# Tuning an antibody Fv against a Spirosomataceae protein

The target was a large polyvalent protein-associated domain-containing protein from Spirosomataceae, or possibly one domain of it.

Target sequence: MELSLLRRLARERVKQDLVLPNVGIYREELGAEIRFNMAGVKECINQPFDPYREKILLLIDGLEEALLNATYVGFTSQQNHNRQHVVGYHFFETRIGGKTAYFNVQLTVQNQNYLYSITESIRWETLEQKNT

Starting Fv, with heavy (HC) and light (LC) chains each numbered sequentially: VH: EVKLHQSGAELVNPGASVKISCKAPGYPSKHDLYEWVKQRPGHGLEWIGEIFPHYGLINYNEKFKDKATFTADTSSNTAYMQLSSLTSDDSAVYYCAKNSFQYWGQGTTVTVSS VL: DIELTQSPSSMYASLGERVTITCKASQDIDGFLNWFQQKPGKSPKTLIYHTNILADGVPSRFSGSGSGQDYSLIISSLEFEDMGIYYCLQDHTLPLTFGGGTKLELK

Modelled complex:
Amino acid sequence: MELSLLRRLARERVKQDLVLPNVGIYREELGAEIRFNMAGVKECINQPFDPYREKILLLIDGLEEALLNATYVGFTSQQNHNRQHVVGYHFFETRIGGKTAYFNVQLTVQNQNYLYSITESIRWETLEQKNT
Amino acid sequence: EVKLHQSGAELVNPGASVKISCKAPGYPSKHDLYEWVKQRPGHGLEWIGEIFPHYGLINYNEKFKDKATFTADTSSNTAYMQLSSLTSDDSAVYYCAKNSFQYWGQGTTVTVSS
Amino acid sequence: DIELTQSPSSMYASLGERVTITCKASQDIDGFLNWFQQKPGKSPKTLIYHTNILADGVPSRFSGSGSGQDYSLIISSLEFEDMGIYYCLQDHTLPLTFGGGTKLELK
């Protein structure tokens, strides 16, 4: 019951506070803002993660601050022909429930940055830039 | 067992409005969620919608968005549902529930005269 | 909206019998399926949440199973107080939706 409650709260709070008003979180490493859409919100909520409850709590009360404080790690170009609208992904390191985690930020061909997922790991060998 | 307390039965004329209260015991939490459910004989249970009082977030079932209005008072630990422009189709038992249906109210019977 | 189809719509069963009630979703709901019992004249009561987790105070003769679109409520040995109407509910996708109910009566 608690997880079902928390998932619904996370989805609706991010939609209401970030997606519908088109909020941007500025990052100097991008020279641009990270924005939000419902596809990314659903992916963040639905993707398996350990610790899952703490990821959901971050979406409810701490997402904006975590994105502001995350450490830029690097960029990976999209090579998949089936995703021609995607230029690549920026990765930012954070901590969730005492474990290292990564914000995966999608860069589109329209030069927009969207939070796409929150992952436990990244493929370090594919990074084109590694900053901090 | 924790029970929610709903306001009493209503007998009303078509076109009127009613406001049902739902009071929870205990301490409020910022993650509190109230759900509203309609039950008519032969129609089973229908989800009307929900409210997260602390965050001010409200989700209506599209079927009820022009019928129901949710409010809440966190200081009194009470949720409200107002039903407007009542017709005979609105005659039902209305339940509130809390925190993903962990707790249920006793129900409020609304009867719209024909 | 996600449709939930319960089977059977009603049934008769004897005391001590194993009872199975099914709920089929119109799409994958990833285990976000809950079960409720409603006795005549009373509010619904939560029995099982998230497929197979018993709610507090629910007897161990109740269990749940399933995945994807197909879910079941099982009563291992029917008791007199188990008579009533059983509903499934999905909380995967808004709007939340209930099944049509299964009326369980003593044979």

All structures and binding effects here were predicted from computer-generated interfaces, not measured.

## CDR-H2 and the target's N-terminus

The first mutant, HC Phe52Leu, was predicted to recognize the target far less well than the starting design, which served as the template. In CDR-H2, the phenylalanine had rested against Leu5, Arg8 and Leu9 on the target's N-terminal helix. Leucine kept the hydrophobic character but gave up the broad, flat ring, and the mutant could not be placed on the target with confidence.

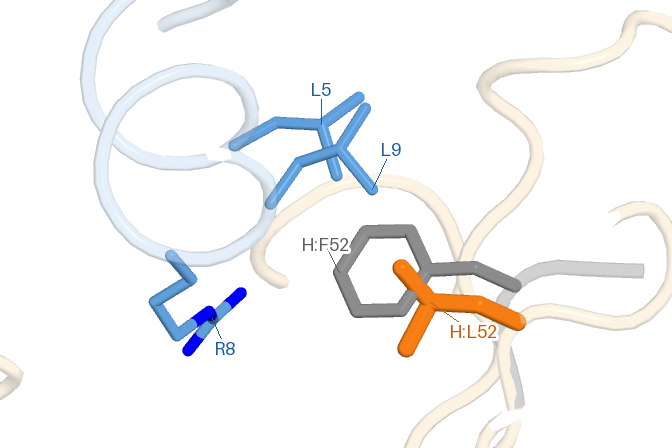
HC Phe52Leu beside target Leu5, Arg8 and Leu9, with the old side chain in gray, the new one in orange and the target's residues in blue. Here and below, any dashes link polar atoms that lie close in one sampled model; the text counts only contacts that most of the models share.

HC Phe52Tyr probably impaired binding severely, according to the modelling. This substitution preserved the ring and added only a hydroxyl, yet it produced no reliable complex. The site may have lacked either room or a hydrogen-bonding partner for that polar tip.

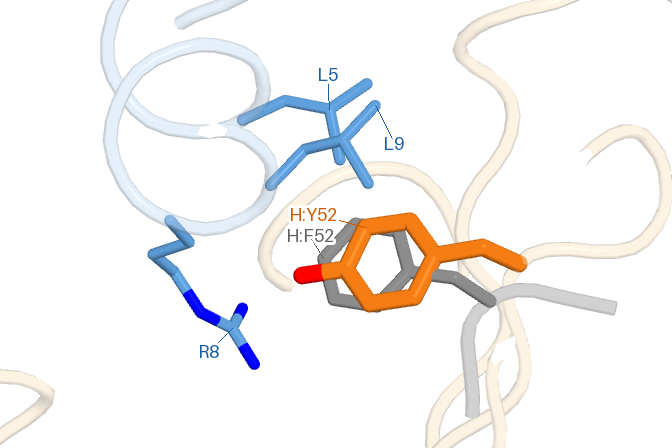
HC Phe52Tyr with target Leu5, Arg8 and Leu9.

The HC Phe52Val mutant's computed affinity was also far below the template's, and its position on the target was uncertain. Short, branched valine was unlikely to span the surface that phenylalanine had covered. Together, these mutants suggested a need for a large ring with no polar decoration. HC Phe52 stayed.

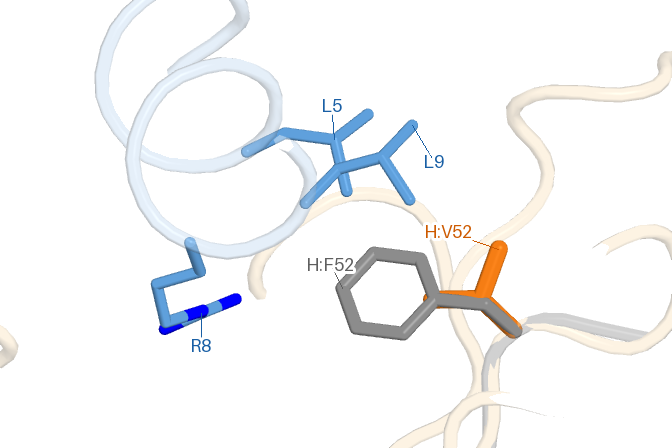
HC Phe52Val, laid onto the earlier design's pose, with target Leu5, Arg8 and Leu9.

With LC Tyr49Pro, the Fv was expected to bind less avidly than the template. This framework tyrosine had lain against the target's Met1, in a loop at the start of the chain. Proline removed the aromatic surface and could also have strained the framework backbone. No dependable model emerged to separate those explanations, and tyrosine was kept.

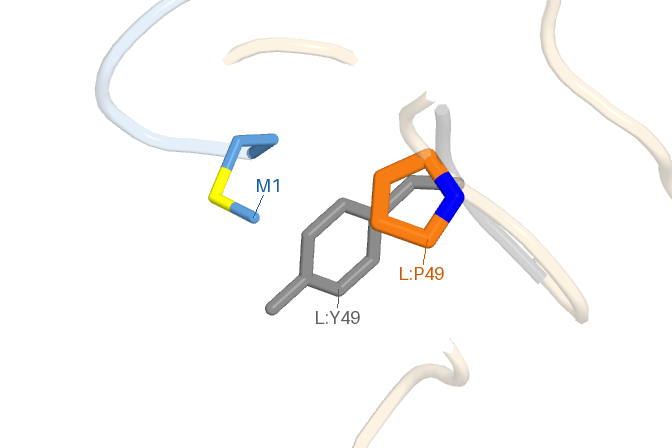
LC Tyr49Pro next to target Met1.

In terms of predicted binding, HC Tyr55Met was a step backward. The CDR-H2 tyrosine had reached across the target's Leu9, Ile60 and Asp61, donating a hydrogen bond to the aspartate. Flexible methionine offered neither a rigid face nor a donor, which may explain why the mutant had no well-defined binding mode. The template was unchanged.

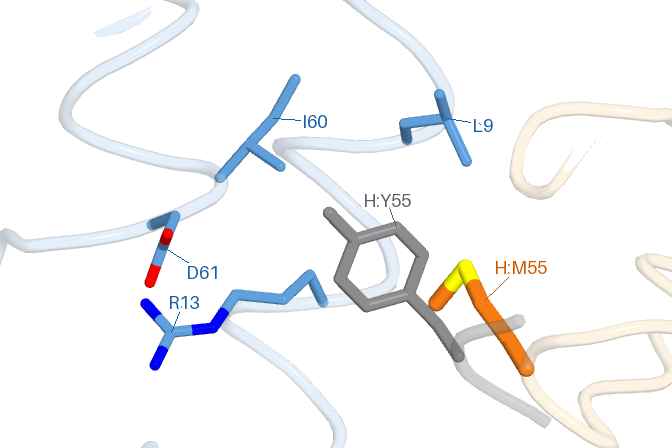
HC Tyr55Met among target Leu9, Arg13, Ile60 and Asp61.

## The light-chain loops and the rim of CDR-H2

When LC Leu94Asp was made, predicted recognition improved greatly. The CDR-L3 leucine had only grazed the target's Glu12, whereas aspartate formed salt bridges with the target's Arg8, Arg11 and Lys15. These basic residues ran along one side of the helix, and pairing with them apparently outweighed having Glu12 nearby.

Elsewhere, HC Phe52 gained contact with target Glu12 and HC Tyr55 with target Arg13. HC Glu50 also came close to the like-charged Glu12, and HC Ser100 lost its hydrogen bond to target Arg8. This mutant became the template.

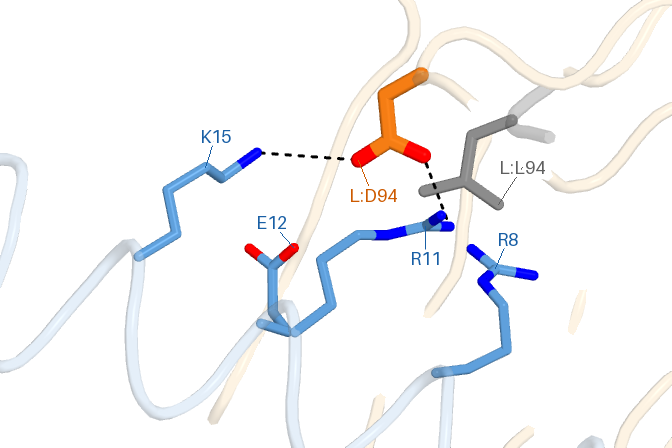
LC Leu94Asp with target Arg8, Arg11, Glu12 and Lys15.

LC Phe32Tyr probably made little difference to binding in the calculations. In CDR-L1, either ring sat against the target's Arg7 and Asn46, and the new hydroxyl added a hydrogen bond to Asn46. Such a bond can merely replace one to water, leaving little net gain. The substitution was not carried forward.

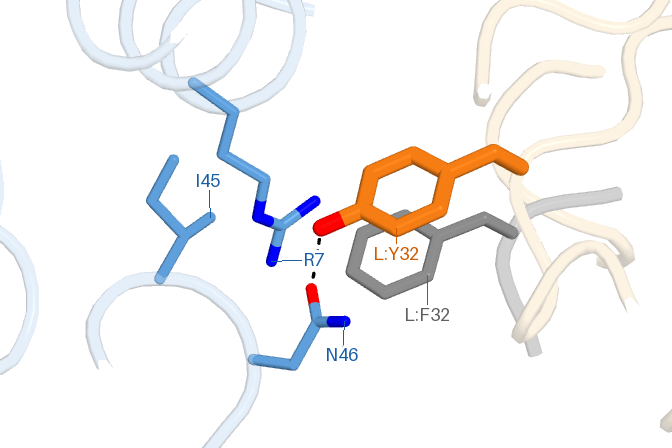
LC Phe32Tyr near target Arg7, Ile45 and Asn46.

The modelled affinity of HC Tyr55Arg seemed about the same as the template's. Arginine still touched target Leu9, but traded the ring's other packing for salt bridges with Asp17 and Asp61 and a hydrogen bond to the Ile60 backbone. It also brought a positive charge near target Arg13. Meanwhile, HC Lys30 lost its salt bridge to target Asp61, and HC Leu33 gained contact with target Arg8. Unlike methionine, arginine seemed to repay the missing ring through polar interactions, but only enough to break even. Tyrosine remained.

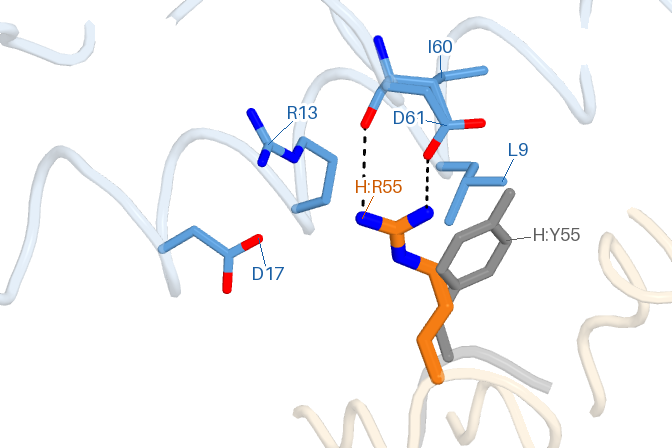
HC Tyr55Arg with target Leu9, Arg13, Asp17, Ile60 and Asp61.

The Fv carrying LC Thr93Glu was expected to bind more avidly than the template. At this CDR-L3 position, threonine's hydrogen bond to the target's Lys42 became a salt bridge, plausibly a better match for a charged partner. LC Tyr49 also picked up a hydrogen bond to the backbone of target Met1. The substitution joined LC Leu94Asp in the template.

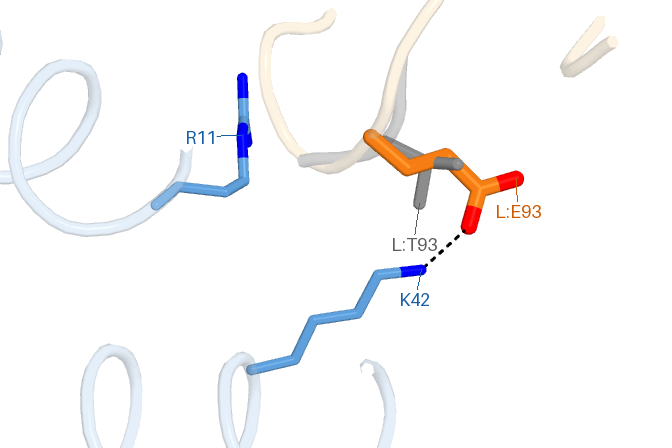
LC Thr93Glu near target Arg11 and Lys42.

For computed binding, HC Asn59Leu was a setback. The CDR-H2 asparagine had both leaned on and hydrogen-bonded to the target's Glu12. Leucine, similar in size but unable to donate a hydrogen bond, made only a glancing contact there. The HC Ile58 backbone also lost its bond to target Gln16, and HC Ser100 its packing against target Ser4. A polar side chain appeared better suited to this spot, and asparagine was retained.

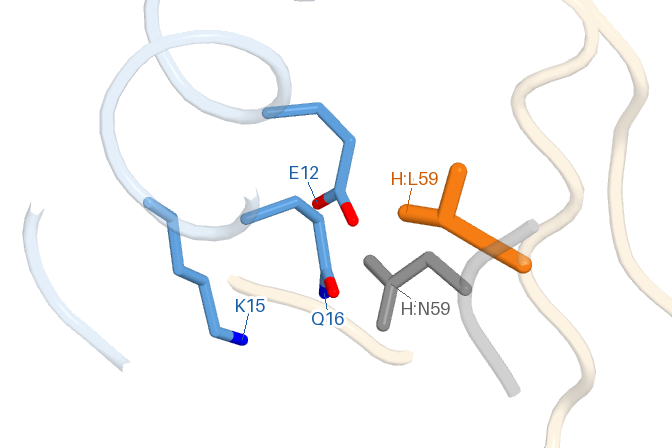
HC Asn59Leu with target Glu12, Lys15 and Gln16.

## Around the target's Arg8

With HC Ser100Arg in place, recognition was predicted to improve. In the current template, this CDR-H3 serine had contacted the target's Ser4 and Leu5 and hydrogen-bonded to Ser4 and Arg8. Arginine gave up those hydrogen bonds in this model but lay along all three residues, despite sharing Arg8's charge.

The surrounding contacts shifted too. HC Glu50 now packed against target Arg8, and LC Asp94 regained a salt bridge to it that had lapsed, while HC Glu35 lost its own. HC Tyr55 slipped off target Arg13, and HC Leu57 off target Glu12. The longer side chain may have filled the interface better, with nearby binder acids softening the repulsion. This mutant became the template.

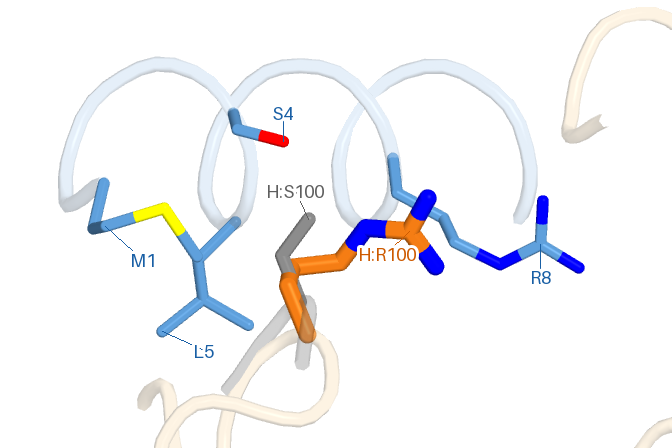
HC Ser100Arg with target Met1, Ser4, Leu5 and Arg8.

LC Leu96Met probably left binding about where it was, judging by the prediction. The CDR-L3 leucine had just brushed the target's Arg8, and methionine made fuller contact. The cost of ordering a more flexible side chain may have cancelled that benefit. The template kept leucine.

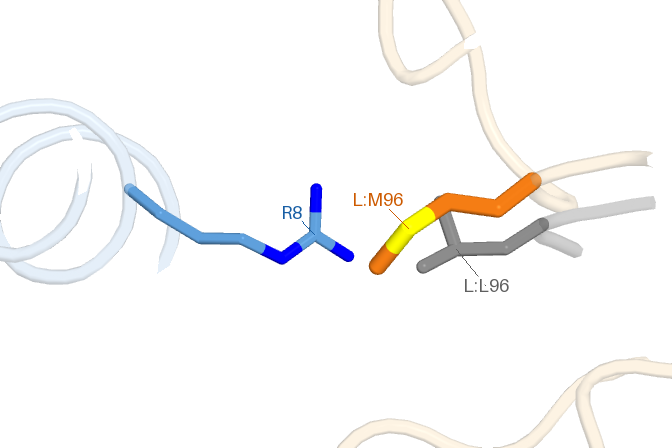
LC Leu96Met beside target Arg8.

## The edges of CDR-H2 and CDR-L1

The HC Leu57Gln mutant's predicted affinity fell far below the template's. The CDR-H2 leucine had nestled against the target's Arg13 and Gln16, but glutamine held on to Gln16 alone. The neighboring HC Ile58 backbone also lost its hydrogen bond to that residue. Long polar side chains have hydrocarbon stems, and leucine probably used these as a packing surface that helped seat the loop. It stayed in the template.

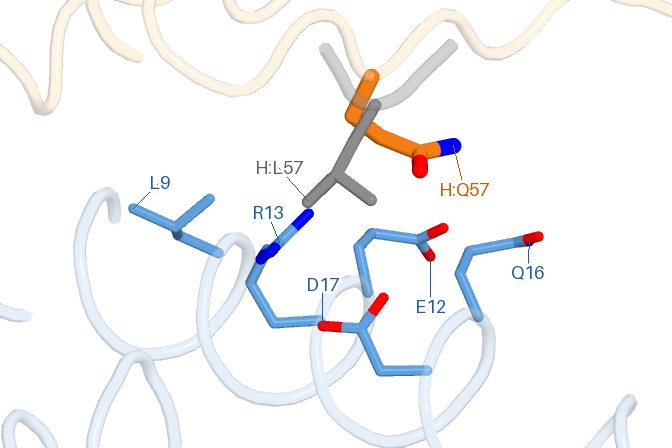
HC Leu57Gln among target Leu9, Glu12, Arg13, Gln16 and Asp17.

With HC Tyr55Phe, the Fv was expected to bind about as avidly as the template. Phenylalanine preserved the packing on target Leu9 and Ile60 while losing the contact and hydrogen bond with Asp61. The hydroxyl thus seemed dispensable when the ring remained, which suggested that methionine had suffered mainly from poorer packing. The substitution was not adopted.

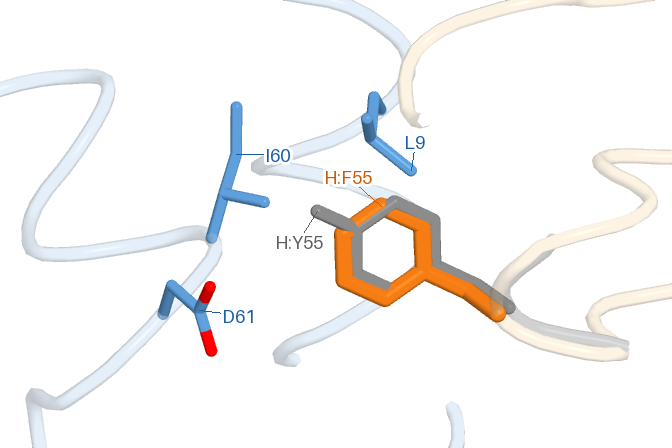
HC Tyr55Phe with target Leu9, Ile60 and Asp61.

In terms of predicted binding, LC Gly31Lys was an improvement over the template. Neither glycine nor lysine at this CDR-L1 position touched the target consistently, so the contacts did not explain the gain. The substitution was kept.

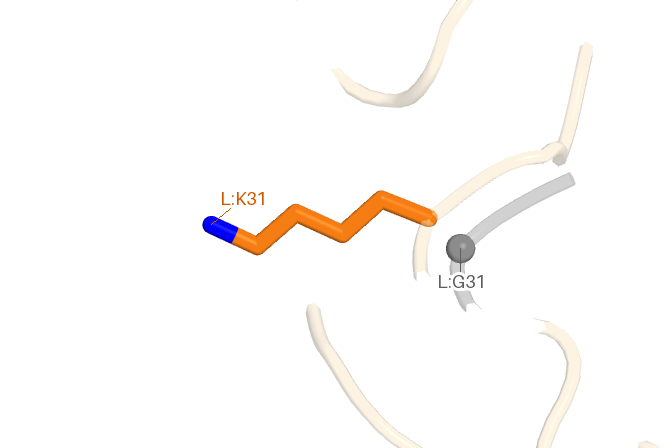
LC Gly31Lys, with no target residue close enough to be drawn.

## What this target wants from a binder

The best design combined HC Ser100Arg with LC Gly31Lys/Thr93Glu/Leu94Asp. Its interface was modelled with confidence, and it was predicted to bind far better than the starting Fv.

Its sequence was: VH: EVKLHQSGAELVNPGASVKISCKAPGYPSKHDLYEWVKQRPGHGLEWIGEIFPHYGLINYNEKFKDKATFTADTSSNTAYMQLSSLTSDDSAVYYCAKNRFQYWGQGTTVTVSS VL: DIELTQSPSSMYASLGERVTITCKASQDIDKFLNWFQQKPGKSPKTLIYHTNILADGVPSRFSGSGSGQDYSLIISSLEFEDMGIYYCLQDHEDPLTFGGGTKLELK

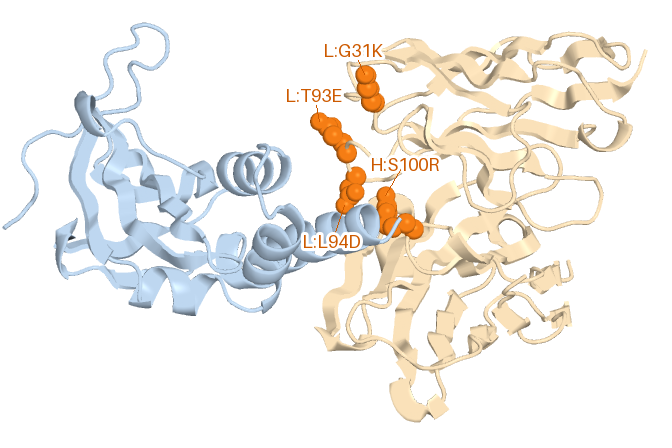
The whole final complex, with the target in pale blue, the binder in pale orange and the side chains that differ from the start as orange spheres.

The predictions favored a binder that met the target's N-terminal helix with both packing and complementary charge. The packing called for phenylalanine at HC position 52, against target Arg8, Leu9 and Glu12, and leucine at HC position 57, against Arg13 and Gln16. HC position 55 accepted either tyrosine or phenylalanine over target Leu9 and Ile60, or an arginine able to reach nearby aspartates. Polar HC Asn59 suited target Glu12, and aromatic LC Tyr49 covered target Met1.

For charge, the clearest preference was aspartate at LC position 94, facing target Arg8 and Arg11 and working alongside HC Glu50. Glutamate was favored at LC position 93, although its salt bridge to target Lys42 did not persist in the final model. Arginine at HC position 100 supplied packing along target Ser4, Leu5 and Arg8, and lysine at LC position 31 helped for reasons that remained unclear.

The models argued against shrinking or hydroxylating HC Phe52, putting methionine at HC position 55 or proline at LC position 49, making HC Leu57 polar, and making HC Asn59 hydrophobic. Simply adding contacts, as at LC positions 32 and 96, brought no clear predicted gain.